# Mutating a minibinder against a DsrE-like protein

The target is a DsrE-like protein.

Target sequence: MKLLIRLHTPTEMASYEGCALALTLATFGHEVQLYLDAPVFGFLMQPNSRLQGMIQALELYDMPPAWLPDDVFSGWIAGMLPTDLATQLVLIPEEVNLQVFEQILTF

Starting minibinder: SRLRRLARKFEAAFRALRRSPGGADLRRFLREARAVLREILRELAKQDPEAFREVLEYVYVKAREYRFPGSLREYARFLADVYRFIVRKIARQ

Nothing here was measured in a lab: every structure and every effect on binding is a model's prediction.

Trial 1. Phe68Leu sharply weakens predicted affinity. In the starting design, our first incumbent, Phe68 sits in a loop and rests against the target's Tyr16, Ala20, Leu23, Thr24, Met54 and Tyr61, while its backbone hydrogen-bonds to Tyr16 and Arg50. With leucine, the model cannot place the binder reliably. The smaller side chain probably covers too little of a patch on which this design depends.

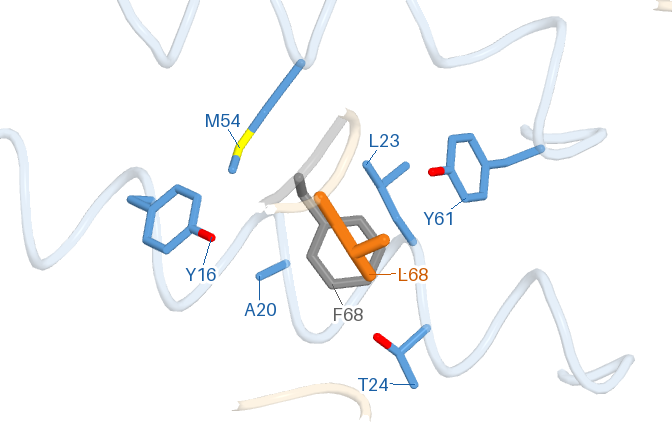
Phe68Leu near the target's Tyr16, Leu23, Met54 and Tyr61, with the old side chain gray, the new one orange and target residues blue. Only one of the repeated predictions is pictured each time, with dashes for its possible hydrogen bonds; the description keeps to bonds found in a majority of the models.

Trial 2. In our computational screen, Arg31Tyr/Tyr66His/Arg67Asp weakens binding severely. The binder's Arg31, on helix 2, forms salt bridges with the target's Glu59 and Asp62, which tyrosine cannot do. In the binder's loop, Tyr66 has a backbone hydrogen bond to target Tyr16, and Arg67 lies near the like-charged target Arg50. Aspartate should ease that repulsion, but no dependable complex emerges, and the blame cannot be divided.

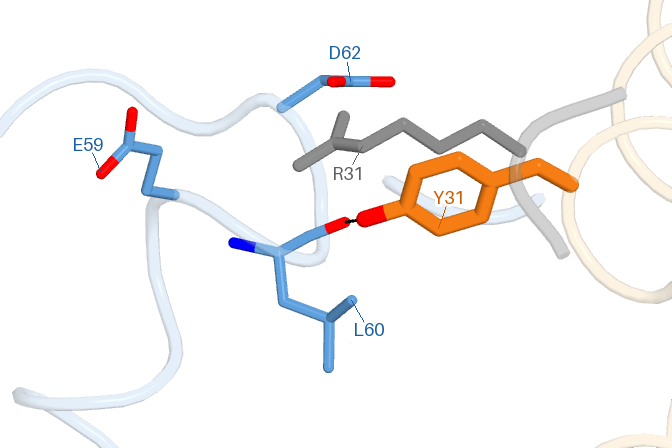
Arg31Tyr beside the target's Glu59, Leu60 and Asp62.

Trial 3. For Arg38Ile/Arg64Lys/Tyr75Asp, the predicted consequence is a large loss. The binder's Arg38, on helix 2, hydrogen-bonds to the backbone of the target's Ala26 and Thr27 and pairs with Asp62. Its Tyr75, on helix 4, lies against target Thr27 and Tyr61, while its Arg64 has no lasting contact. The variant's pose is uncertain, plausibly because isoleucine has no polar tip and aspartate puts a charge where a ring was.

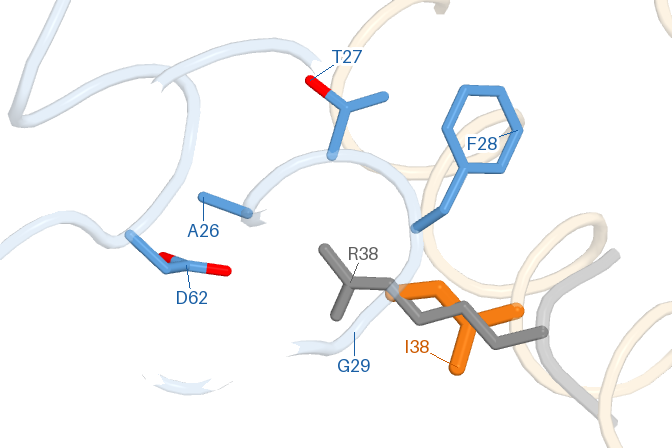
Arg38Ile with the target's Ala26, Thr27, Phe28, Gly29 and Asp62.

Trial 4. When Arg27Leu/Tyr75Ile/Val82Trp is introduced, modelled binding declines steeply. The binder's Arg27 only grazes the target's Glu59 and Leu60, so the helix 4 mutations are likelier causes. Isoleucine lacks the hydroxyl with which Tyr75 can bond to target Thr27, and tryptophan may crowd target Phe28 where valine fits. With no trustworthy pose, both explanations remain guesses.

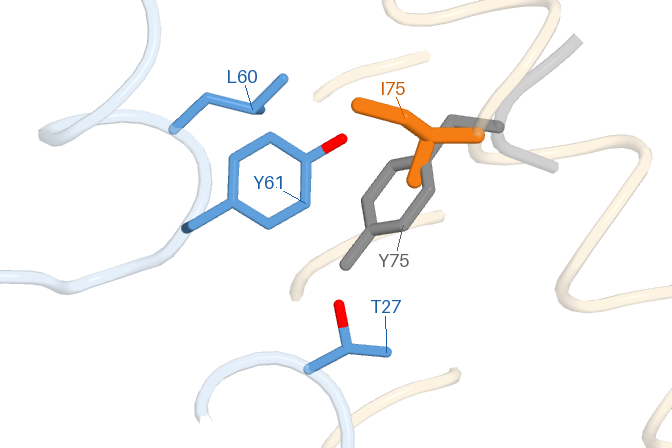
Tyr75Ile, overlaid on the earlier design's pose, near the target's Thr27, Leu60 and Tyr61.

Trial 5. With Arg38Gln/Val59Ala/Pro69Gly in place, the target is predicted to be engaged better than by the incumbent. Gln38 gives up the salt bridge to target Asp62 but keeps a hydrogen bond to the backbone of Thr27 and contact with Phe28 and Gly29. Ala59, on helix 3, still touches target Phe28. In the loop, Gly69 trades proline's contacts with the target's Gly53, Met54, Ala57 and Tyr61 for a backbone-to-backbone hydrogen bond with Gly53.

The binder's Phe52 and Leu56 also reach target Phe28, and its Tyr60 bonds to the backbone of target Glu17, while its Tyr66 and Phe68 lose their backbone bonds to target Tyr16. A smaller side chain and a looser loop may let helix 3 settle differently, though no single mutation can take the credit. This becomes the incumbent.

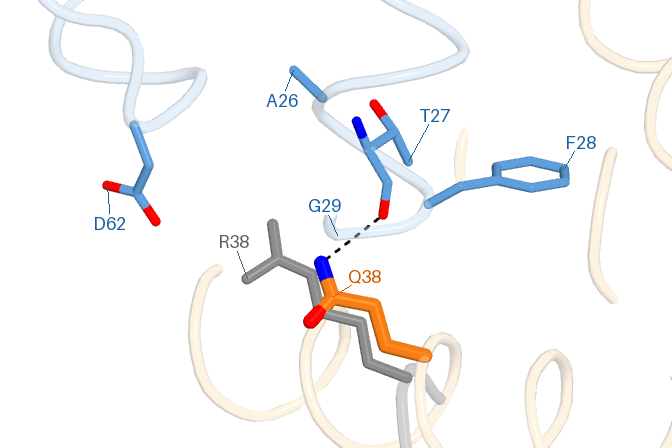
Arg38Gln with the target's Ala26, Thr27, Phe28, Gly29 and Asp62.

Trial 6. What Phe52Tyr does to predicted binding is improve it. This helix 3 ring stays against the target's Phe28 and gains a hydrogen bond to His30, in the loop just beyond. The binder's Val55 and Val82 also pick up contact with target Phe28. The hydroxyl seems to suit a spot where a greasy surface meets a polar one, and Tyr52 joins the incumbent.

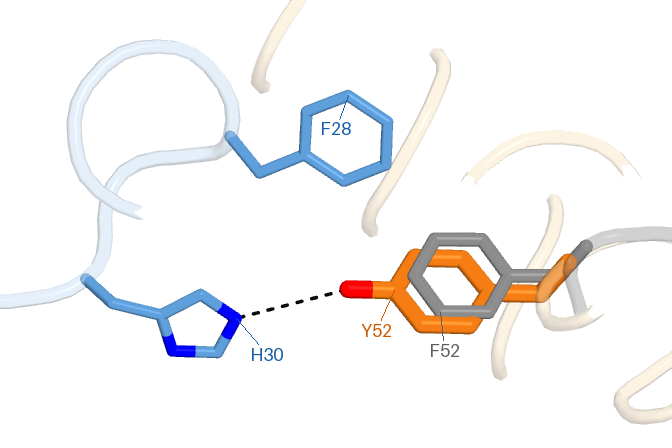
Phe52Tyr next to the target's Phe28 and His30.

Trial 7. Leu79Glu lowers predicted affinity. Either side chain at this helix 4 position only brushes the target's Thr27, and the binder's Arg34 loses its close fit against target Asp62. The contacts explain little; perhaps a charge sits poorly among the binder's nearby hydrophobic residues.

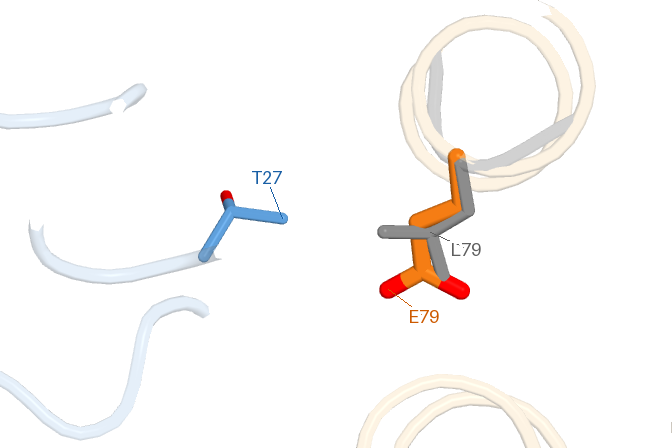
Leu79Glu near the target's Thr27.

Trial 8. In the screen, Leu56Phe/Tyr66Met/Phe68Leu is predicted to leave binding about unchanged. On helix 3, Phe56 extends beyond the target's Phe28 to Leu21, Thr24 and Leu25, and Met66 keeps tyrosine's contact with target Leu23. Leu68 holds only Met54 of the target patch that phenylalanine now covers, which includes Cys19, Leu23, Gly53 and Tyr61. The binder's Tyr52 also loses its bond to target His30. The incumbent stays.

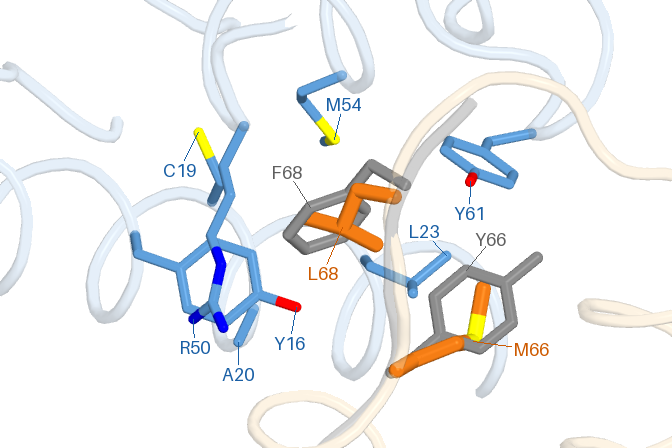
Phe68Leu and Tyr66Met among the target's Tyr16, Leu23, Met54 and Tyr61.

Trial 9. For Phe68Leu alone, the model finds no real difference in binding. Leucine gives up the ring's hydrophobic contacts and makes a backbone hydrogen bond to the target's Tyr16. The same mutation was very costly in trial 1. A likely reading is that the added helix 3 contacts now share the load, so the loop matters less. Phe68 is retained.

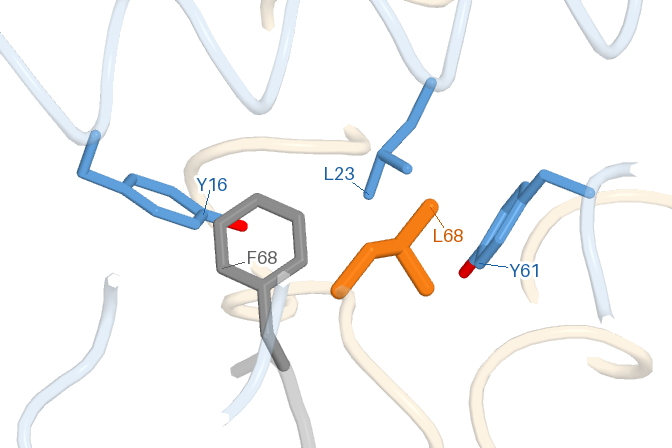
Phe68Leu, with the old binder overlaid on the new pose, beside the target's Tyr16, Leu23 and Tyr61.

Trial 10. When Arg64Gly/Glu65Pro/Phe68Met goes into the incumbent, computed binding declines. At the end of helix 3, Arg64 now forms a salt bridge with the target's Glu17 and leans on Tyr16 and Ala20, and both it and the binder's Glu65 make backbone hydrogen bonds to Tyr16. Glycine and proline merely skim that tyrosine, and both tend to disrupt helices. Met68 makes only faint contact with the target's Arg50 and Met54, so the loss may be shared.

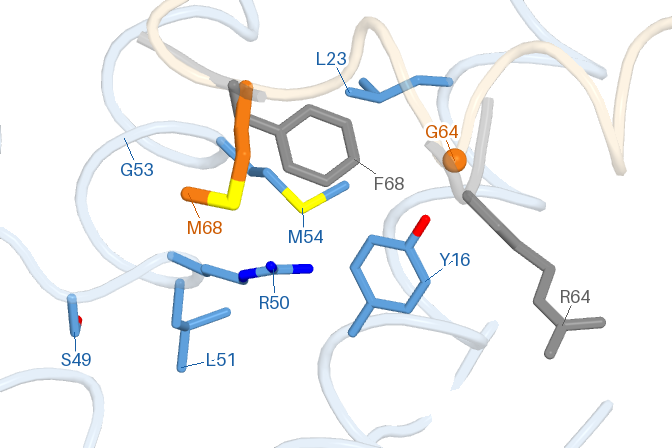
Phe68Met and Arg64Gly near the target's Tyr16, Leu23, Arg50 and Met54.

Trial 11. With Tyr52Trp/Phe68Asp/Leu72Phe, the target is predicted to be held less well. Trp52 keeps contact with the target's Phe28 but not the bond to His30. Asp68 finds no stable partner, as one might expect of a charge facing a mostly nonpolar patch. On helix 4, Phe72 scarcely meets target Leu60, which leucine sat against. Any of these could contribute.

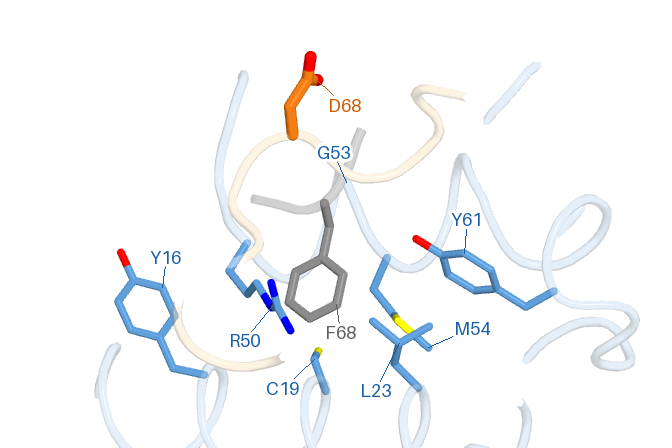
Phe68Asp facing the target's Cys19, Leu23, Met54 and Tyr61.

Trial 12. Leu56Phe on its own does essentially nothing to predicted binding. The ring again adds the target's Leu21, Thr24 and Leu25 to the existing Phe28 contact. However, the binder's Tyr52 loses its bond to target His30, and its Tyr75 no longer presses against target Thr27. The extra bulk may cost as much as it earns, and Leu56 stays.

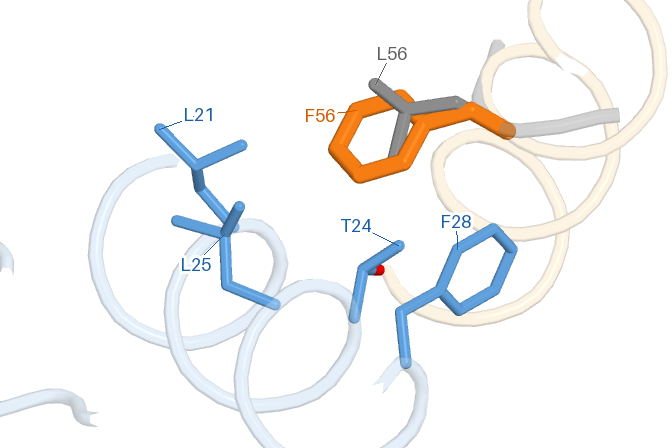
Leu56Phe with the target's Leu21, Thr24, Leu25 and Phe28.

Trial 13. Arg34Asn/Arg64Tyr/Leu72Gln greatly weakens predicted affinity. Asn34, on helix 2, swaps the salt bridge with the target's Asp62 for a hydrogen bond to the backbone of Thr27. Tyr64 lies against the target's Tyr16, Glu17 and Ala20 but offers the glutamate no opposite charge. Gln72 still touches target Leu60, now with a polar side chain. The lost charge pairs are plausible causes, though neither is tested alone.

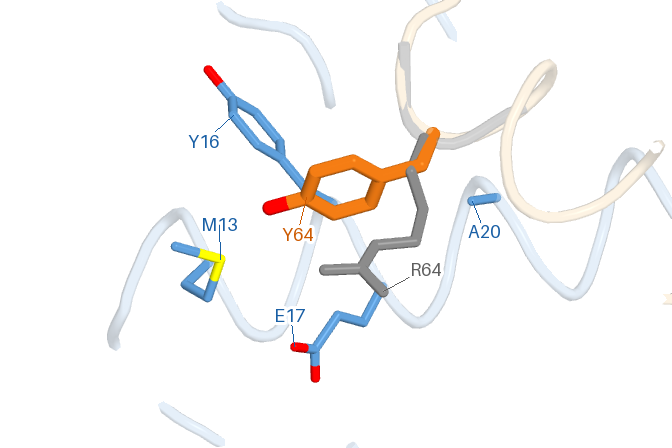
Arg64Tyr beside the target's Met13, Tyr16, Glu17 and Ala20.

Trial 14. In our computational screen, Arg31Phe/Ala59Leu/Gly70Tyr weakens binding drastically. Phenylalanine cannot replace Arg31's salt bridge with the target's Asp62, and leucine may be too long for the space beside target Phe28. Tyrosine adds bulk to the binder's loop where glycine just skirted the target's Ala57 and Leu60. The model settles on no convincing arrangement, so the cause stays open.

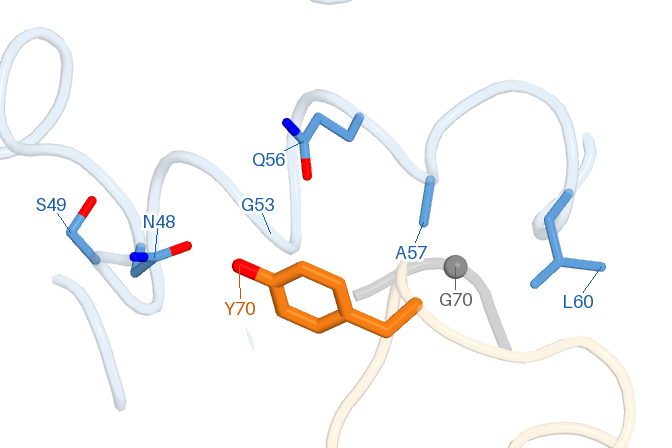
Gly70Tyr, overlaid on the earlier design's pose, near the target's Gly53, Gln56, Ala57 and Leu60.

Trial 15. For Phe14Met/Lys46Arg/Ala59Thr, the predicted result is little difference. Binder positions 14 and 46 have no persistent target contact before or after. Thr59 touches the target's Thr24 as well as Phe28, suggesting room for a modest side chain. The binder's Arg31 loses its salt bridge to target Asp62, so that pair may be dispensable. None of these mutations is kept.

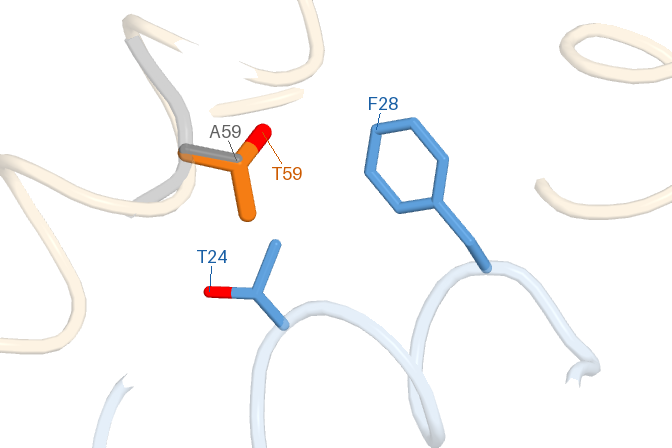
Ala59Thr against the target's Thr24 and Phe28.

Trial 16. When Tyr66Met is introduced alone, modelled binding holds steady. Methionine lies against the target's Leu23 just as tyrosine does, and nothing else shifts. This loop position appears to need only nonpolar contact, and the incumbent keeps its tyrosine.

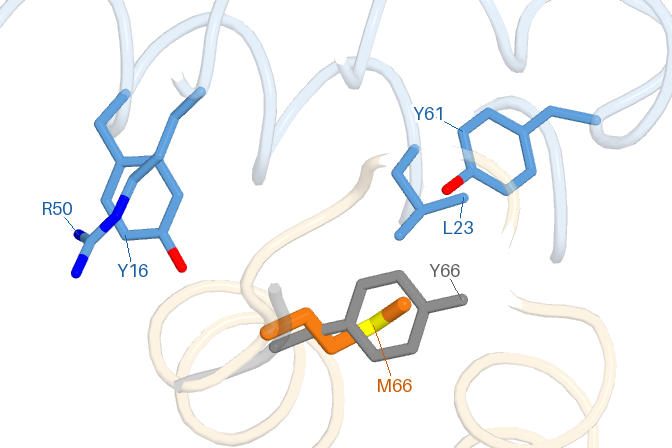
Tyr66Met near the target's Tyr16, Leu23, Arg50 and Tyr61.

Trial 17. With Tyr52His/Phe68Leu/Tyr75Phe in place, predicted engagement falls far below the incumbent's. His52 hardly reaches the target's Phe28 and loses the bond to His30, while Leu68 again has just a backbone bond to target Tyr16. Phe75 loses the hydrogen bond to target Thr27 and the contact with Leu23, lying instead against Leu60 and Tyr61. Since Phe68Leu alone was tolerated in this incumbent, losing either or both tyrosines probably matters, perhaps more so with the loop's grip reduced.

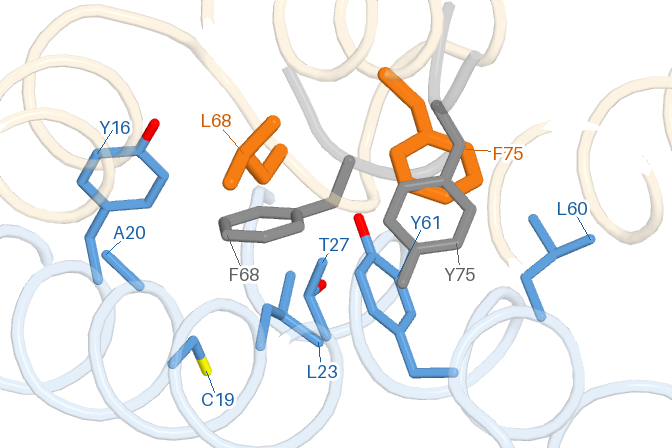
Phe68Leu and Tyr75Phe among the target's Tyr16, Leu23, Thr27, Leu60 and Tyr61.

The best design is the one from trial 6, carrying Arg38Gln/Phe52Tyr/Val59Ala/Pro69Gly. It has a confidently modelled interface and is predicted to bind much better than the starting design.

Final sequence: SRLRRLARKFEAAFRALRRSPGGADLRRFLREARAVLQEILRELAKQDPEAYREVLEYAYVKAREYRFGGSLREYARFLADVYRFIVRKIARQ

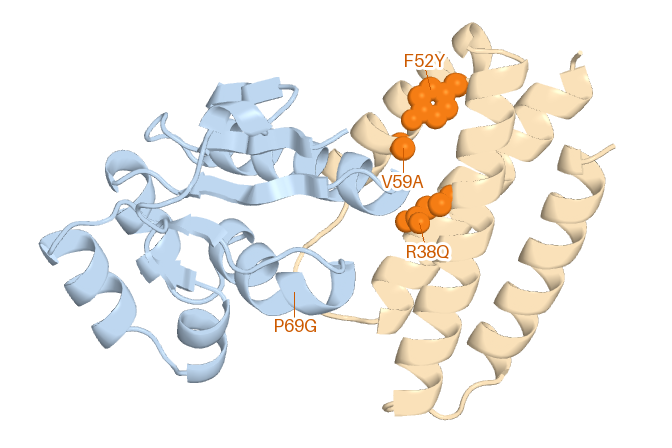
The final complex, with the target pale blue, the binder pale orange and side chains that differ from the start shown as orange spheres.

So what does this target want? The predictions favor a nonpolar cradle around its Phe28, built from the binder's Leu41, Tyr52, Val55, Leu56, Ala59 and Val82. Tyrosine at binder position 52 also reaches target His30, the one gain traced to a single mutation. Alanine or threonine fits at 59, and extra bulk at 56 brings no net benefit. The best design pairs this cradle with glutamine at 38 and glycine at 69, each bonding to target backbone when introduced.

Around the target's Leu23, Thr27, Met54 and Tyr61, the predictions favor tyrosine at binder position 75, though it was never changed alone, and hydrophobic residues at 66 and 68. Phenylalanine is the safer choice at 68, with leucine tolerated only in the improved design. At the edges, they favor the binder's Arg34 facing target Asp62, Arg64 facing target Glu17, and Leu72 against target Leu60.

The clearest thing to avoid is glutamate at binder position 79. On the weaker evidence of combined mutations, the predictions also argue against aspartate at 68 or 75, aromatic rings in place of the interface arginines, glycine and proline at the end of helix 3, and bulky residues at 70 or 82.